# Edits to a minibinder against FliS

The target is the flagellar secretion chaperone FliS from Dermatophilaceae.

Target sequence: MSTQAQLRNRYAREAVATATPAQLLMMLYDRLIKDLNAAETGLGARDIQATHSALIHAQDIVHELSATLDTTLWKEGEALQRLYAWVIEQLIEANMTKDVQFVHNAREVVEPIRDAWHQVASAGVTGQS

Starting binder sequence: MLKEERKKYREALEEIIPALADARGKTVEKIAKEYPDPEEVEKLSEIFEEVLGLFEGMLEEVIEEEKKD

Here is the predicted structure of the unmutated complex.
Amino acid sequence: MSTQAQLRNRYAREAVATATPAQLLMMLYDRLIKDLNAAETGLGARDIQATHSALIHAQDIVHELSATLDTTLWKEGEALQRLYAWVIEQLIEANMTKDVQFVHNAREVVEPIRDAWHQVASAGVTGQS
Amino acid sequence: MLKEERKKYREALEEIIPALADARGKTVEKIAKEYPDPEEVEKLSEIFEEVLGLFEGMLEEVIEEEKKD
């Protein structure tokens, strides 16, 4: 029973530990945070078009994060899929309502998780933290 | 993975897990305070806890690998 889960967990650990998958993951998270910042700035400036463009790009990034994750087929991937779905819901609501609350919610969740991945990616290949 | 690299990977996970648990609490508190939406706060808290479980599972895996030394 747990042998298949252990194999998937090992694959996920190795995928995170390699520089190439980790670099892609970090690039996508960095892009997502940049888009969230742009959306927050656009809403504060009442620049509806800049806000809309940032939110559409952010949704595309989260879709790419989800697609990248699916290629690893690891047990813990379900939690990340639920996170990405939740973030997409927030970005859709932000775009529909132009309410900065939804951008703030997404940003507050994404940043600590990006930081965690940064530490794991750095340590997993060379032992950086 | 080399033994030294595996040790540093485990140590990073040991730092990340309590940091994420702390971040979950602070994020939930901040969102509830600044923009109270009880349904979204509950959803967020549940999802964040599941992601924390992801990192706990990764730590458990590396500890099992270390036992094979």

Every structure and binding outcome here comes from computation, and none has been measured.

1. We begin with asparagine in place of Glu50, on the binder's second helix, and the variant scores below the starting design, which remains the incumbent. Glu50 forms a salt bridge with the target's Arg82. Asparagine cannot be placed reliably, but being shorter and uncharged, it may fail to hold that arginine.

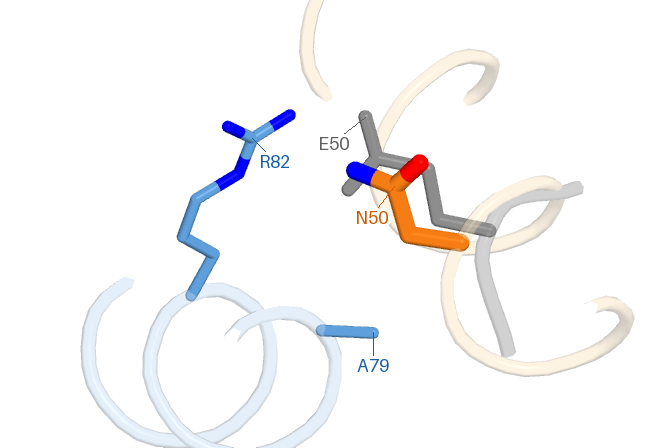
Asparagine in place of Glu50, near target Ala79 and Arg82, with the old side chain gray, the new one orange and target residues blue. In every panel, a dashed line is a polar contact in that particular model; a bond that most other predictions lack is treated as absent in the text.

2. Alanine in place of Ile16, on the first helix, is predicted to strengthen binding. Isoleucine lies against target Ala116 and Gln119, while alanine keeps only Ala116. Elsewhere, binder Leu13 now meets target Val120, and binder Glu5 touches and hydrogen-bonds to target Thr126. The smaller side chain may let the helix settle more favorably. Ala16 is carried forward.

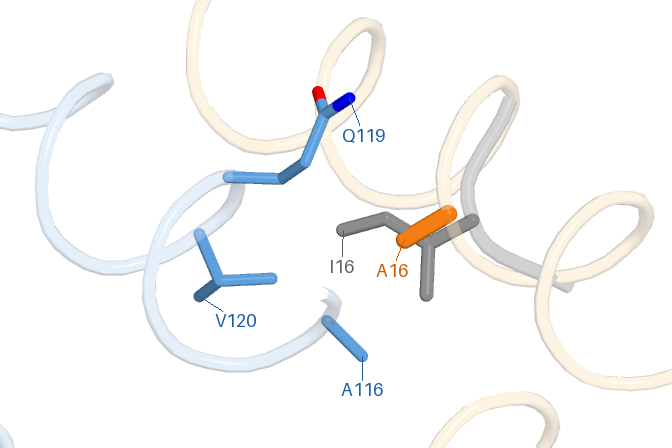
Alanine in place of Ile16, with target Ala116, Gln119 and Val120.

3. With glutamine in place of Glu50, predicted affinity is about unchanged. The salt bridge to target Arg82 becomes a hydrogen bond, and glutamine also rests on target Ala79. Binder Phe48 gains target Ile113, while binder Glu5 loses its hydrogen bond. Set beside asparagine, this suggests that reach matters more than charge here. The incumbent keeps Glu50.

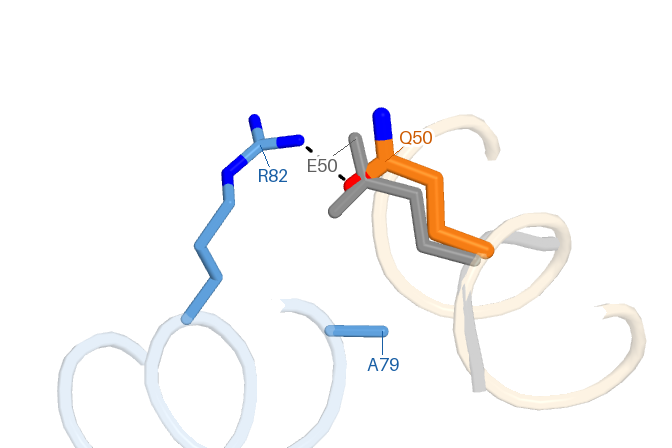
Glutamine in place of Glu50, near target Ala79 and Arg82, with the old binder overlaid on the new pose.

4. Arginine in place of Tyr9, early in the first helix, scores roughly level with the incumbent. Tyrosine sits against target Val120, whereas arginine only grazes target Ala123 and Gly124, and binder Glu5 lets go of target Thr126. Those lost contacts apparently count for little. Tyr9 stays.

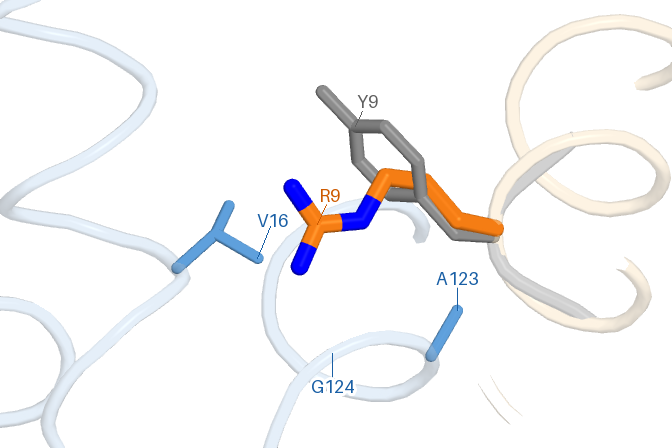
Arginine in place of Tyr9, near target Val16, Ala123 and Gly124, with the old binder overlaid on the new pose.

5. Alanine in place of Leu13, a turn further along, is predicted to weaken binding greatly. Leucine covers the target's Val120. Alanine's position is uncertain, but a methyl group is probably too short to maintain that hydrophobic contact.

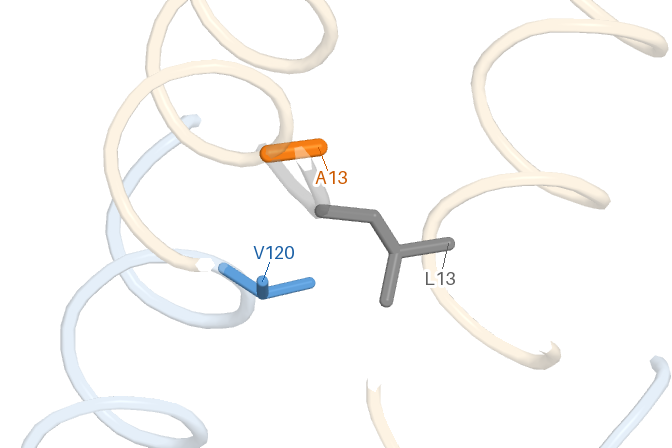
Alanine in place of Leu13, with target Val120.

6. Phenylalanine in place of Leu44, on the second helix, scores far below the incumbent. Leucine nestles against target Trp86 and Val109, and the model finds no dependable arrangement for its replacement. Both side chains are hydrophobic, so the size and rigidity of the ring are the likely trouble.

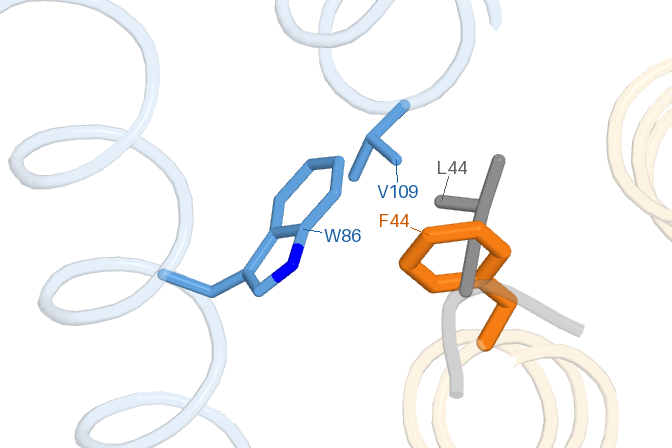
Phenylalanine in place of Leu44, with target Trp86 and Val109.

7. For leucine in place of Val51, predicted affinity is much lower. This second-helix valine fits among the target's Ala79, Leu80, Leu83 and Ile113. Where leucine would sit is unclear, but such a snug nonpolar site may have no room for an extra carbon.

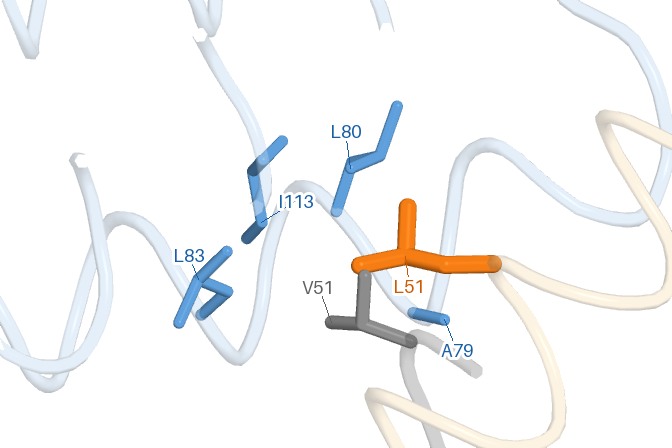
Leucine in place of Val51, with target Ala79, Leu80, Leu83 and Ile113.

8. Leucine in place of Met58, later in the second helix, is predicted to weaken binding. Methionine lies against target Trp74 and Trp117, while leucine's contacts are unresolved. A flexible, unbranched chain with a polarizable sulfur may suit these aromatic rings better.

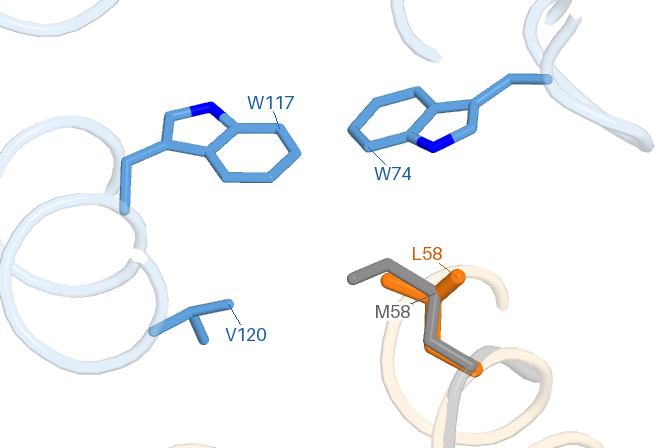
Leucine in place of Met58, near target Trp74, Trp117 and Val120, with the variant overlaid on the earlier design's pose.

9. Next comes tryptophan in place of Leu54, which scores far below the incumbent. From the second helix, leucine contacts target Trp74, Glu76 and Leu80. There is no trustworthy placement for tryptophan, so crowding by its much larger ring system is only an inference.

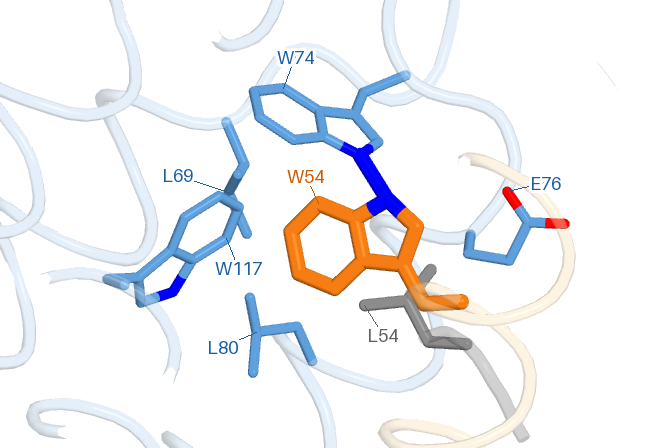
Tryptophan in place of Leu54, with target Leu69, Trp74, Glu76, Leu80 and Trp117.

10. With isoleucine in place of Met58, predicted affinity is lower. Whether isoleucine keeps methionine's contacts with target Trp74 and Trp117 is uncertain. Both branched replacements fall short, suggesting that hydrophobicity alone does not satisfy this site. Met58 stays.

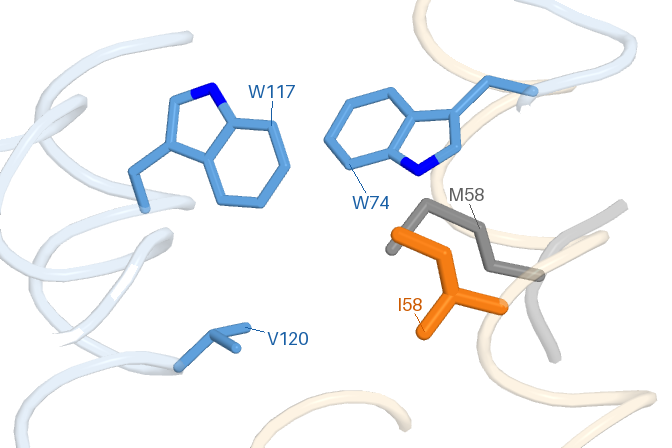
Isoleucine in place of Met58, with target Trp74, Trp117 and Val120.

11. Histidine in place of Lys30, on the first helix, scores below the incumbent. Lysine makes a salt bridge with the target's Glu108. Histidine is not positioned with any certainty, but it is shorter and mostly neutral, so it probably gives up that pairing.

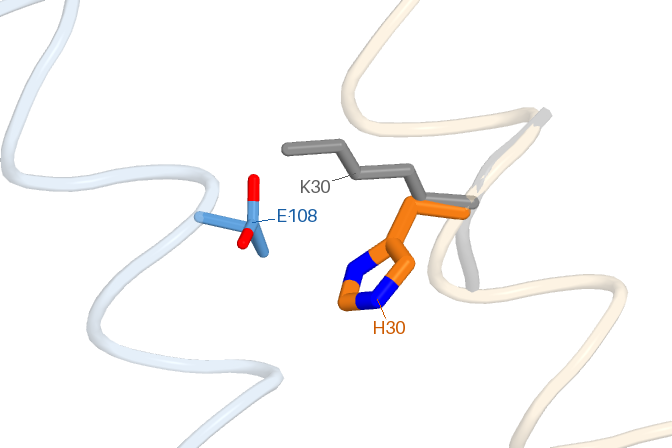
Histidine in place of Lys30, near target Glu108, with the variant overlaid on the earlier design's pose.

12. Asparagine in place of Ala19, also on the first helix, scores above the incumbent. Alanine has no consistent contact with the target, and asparagine just brushes its Gln119. Binder Ile31 gains target Trp86, which binder Lys43 leaves. Binder Val51 loses target Ile113, and binder Glu5 loses its hydrogen bond to target Thr126. These mixed shifts do not clearly explain the gain. Asn19 joins Ala16 in the incumbent.

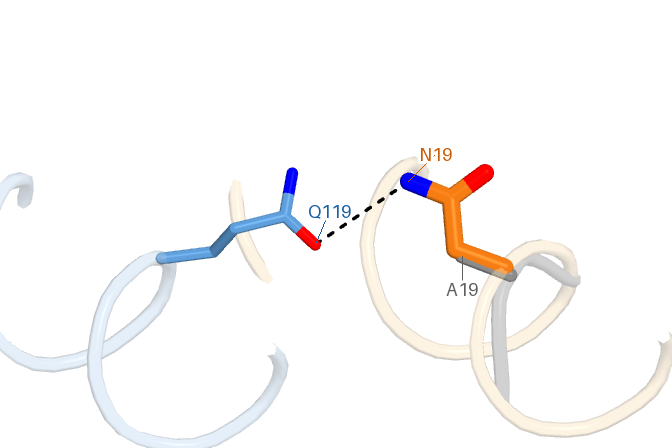
Asparagine in place of Ala19, near target Gln119, with the old binder overlaid on the new pose.

13. Leucine in place of Ala12, on the first helix, is predicted to weaken binding sharply. Alanine skims target Gln119, Val120 and Ala123, while leucine presses on these and on Ser122. Binder Lys8 gains target Ala123 and binder Val51 regains target Ile113, but binder Ile31 loses target Trp86. Despite the added contact, bulk here may disturb how the rest of the helix sits. Ala12 is retained.

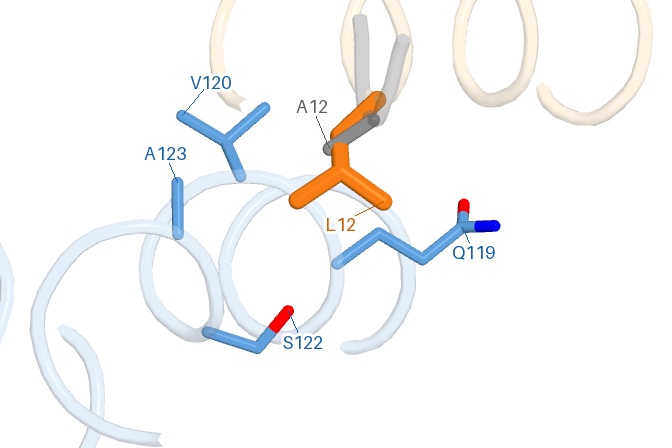
Leucine in place of Ala12, with target Gln119, Val120, Ser122 and Ala123.

14. With methionine in place of Phe55, on the second helix, predicted affinity is far lower. The phenyl ring rests on target Ala116, Trp117 and Val120. Methionine has no well-defined position in the model, and it may lack the broad, rigid face that this patch favors.

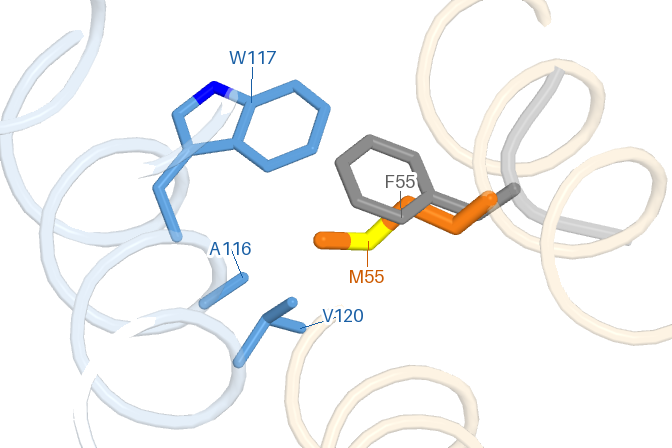
Methionine in place of Phe55, with target Ala116, Trp117 and Val120.

15. Asparagine in place of Glu34, at the end of the first helix, is predicted to strengthen binding greatly. Glutamate leans on target Gln101, which asparagine scarcely reaches. The contacts alone do not explain so large a gain, though shortening the side chain or removing its charge may ease an unfavorable encounter. The incumbent now carries Ala16, Asn19 and Asn34.

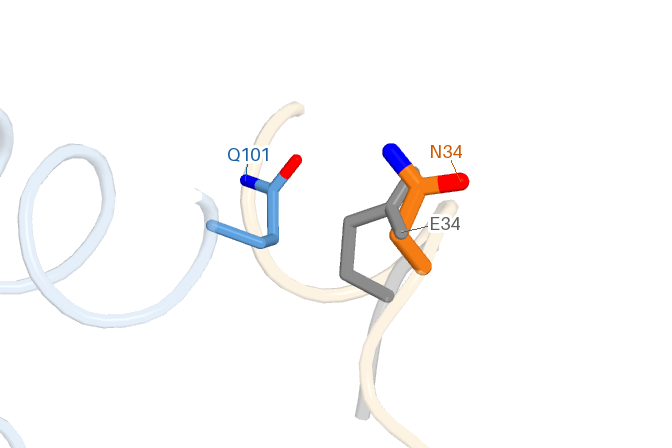
Asparagine in place of Glu34, with target Gln101.

16. Isoleucine in place of Thr27, on the first helix, scores far below the incumbent. Both residues contact target Glu108 and Val109, but only threonine hydrogen-bonds to the backbone of Glu108. Losing that bond is the likeliest cause, although binder Phe48 also leaves target Pro112, and binder Asn34 moves against target Gln101.

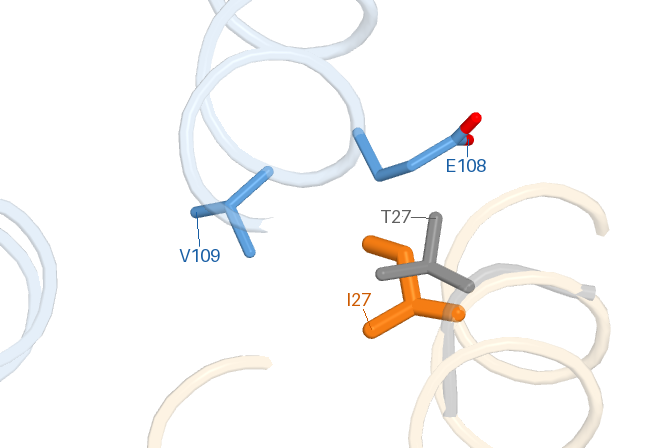
Isoleucine in place of Thr27, near target Glu108 and Val109, with the old binder overlaid on the new pose.

17. Tyrosine in place of Phe55 is predicted to weaken binding by a wide margin. It keeps phenylalanine's contacts with target Ala116 and Trp117 and adds a hydrogen bond to that tryptophan. Fitting a hydroxyl into this nonpolar patch may cost more than the bond returns.

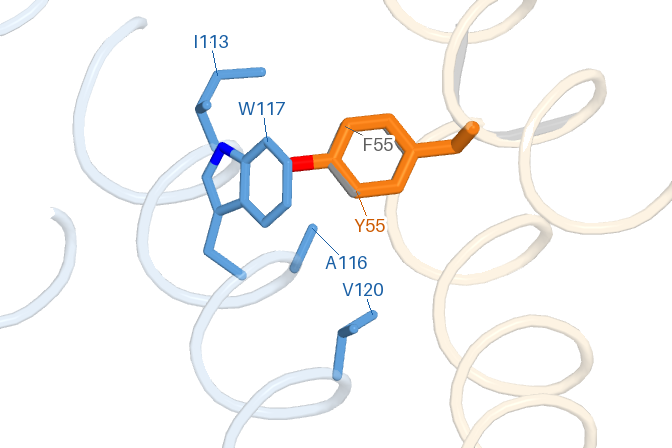
Tyrosine in place of Phe55, with target Ile113, Ala116, Trp117 and Val120.

18. With tyrosine in place of Asn34, predicted affinity is much lower. A glancing contact with target Gln101 becomes a full one, binder Tyr35 gains target Phe102, and binder Lys43 forms a salt bridge with target Glu89. Glutamate and neutral tyrosine both press on Gln101 and both trail asparagine, which suggests that size matters here. Asn34 stays.

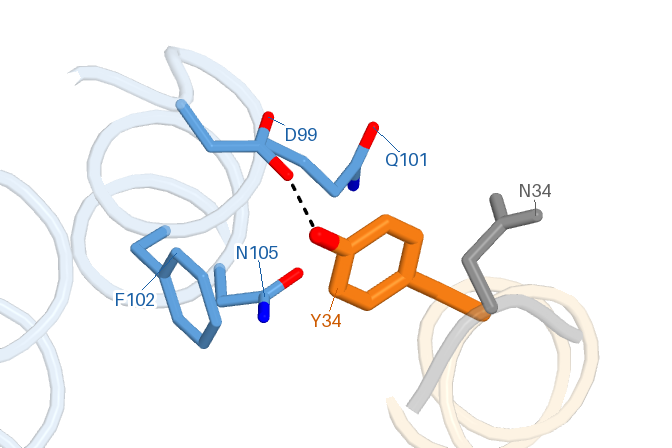
Tyrosine in place of Asn34, near target Asp99, Gln101, Phe102 and Asn105, with the old binder overlaid on the new pose.

The best design of the series combines Ala16, Asn19 and Asn34. It scores far above the start, and its interface is predicted with confidence.

Final binder sequence: MLKEERKKYREALEEAIPNLADARGKTVEKIAKNYPDPEEVEKLSEIFEEVLGLFEGMLEEVIEEEKKD

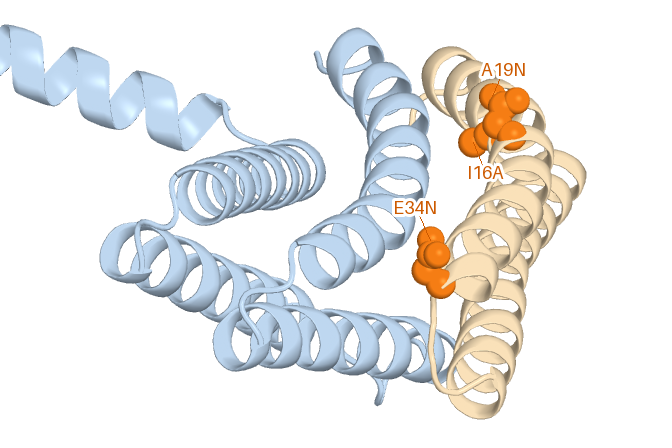
The whole final complex, with the target pale blue, the binder pale orange and the side chains that differ from the start as orange spheres.

So what does FliS want from a binder? The predictions favor a closely fitted hydrophobic face. On the binder's second helix, that means Leu44 against target Trp86 and Val109, compact Val51 against target Ala79, Leu80 and Leu83, Leu54 beside target Trp74, and Phe55 and flexible Met58 against target Trp117. On the first helix, Leu13 covers target Val120. Binder Leu20 and Phe48 also contact target Pro112 and Ile113, though neither is varied here.

Among the binder's polar residues, the predictions favor Thr27 for its hydrogen bond to the target backbone, Lys30 opposite target Glu108, and glutamate or glutamine at position 50 to reach target Arg82. They prefer alanine at binder positions 12 and 16 and asparagine at 19 and 34, while position 9 tolerates either tyrosine or arginine.

They disfavor extra bulk at binder positions 12, 34, 44, 51 and 54, trimming Leu13 to alanine, shorter side chains at 30 and 50, branching at 58, removing the hydroxyl at 27, and either losing the ring or adding a hydroxyl at 55. On this surface, additional contacts do not by themselves bring higher predicted affinity.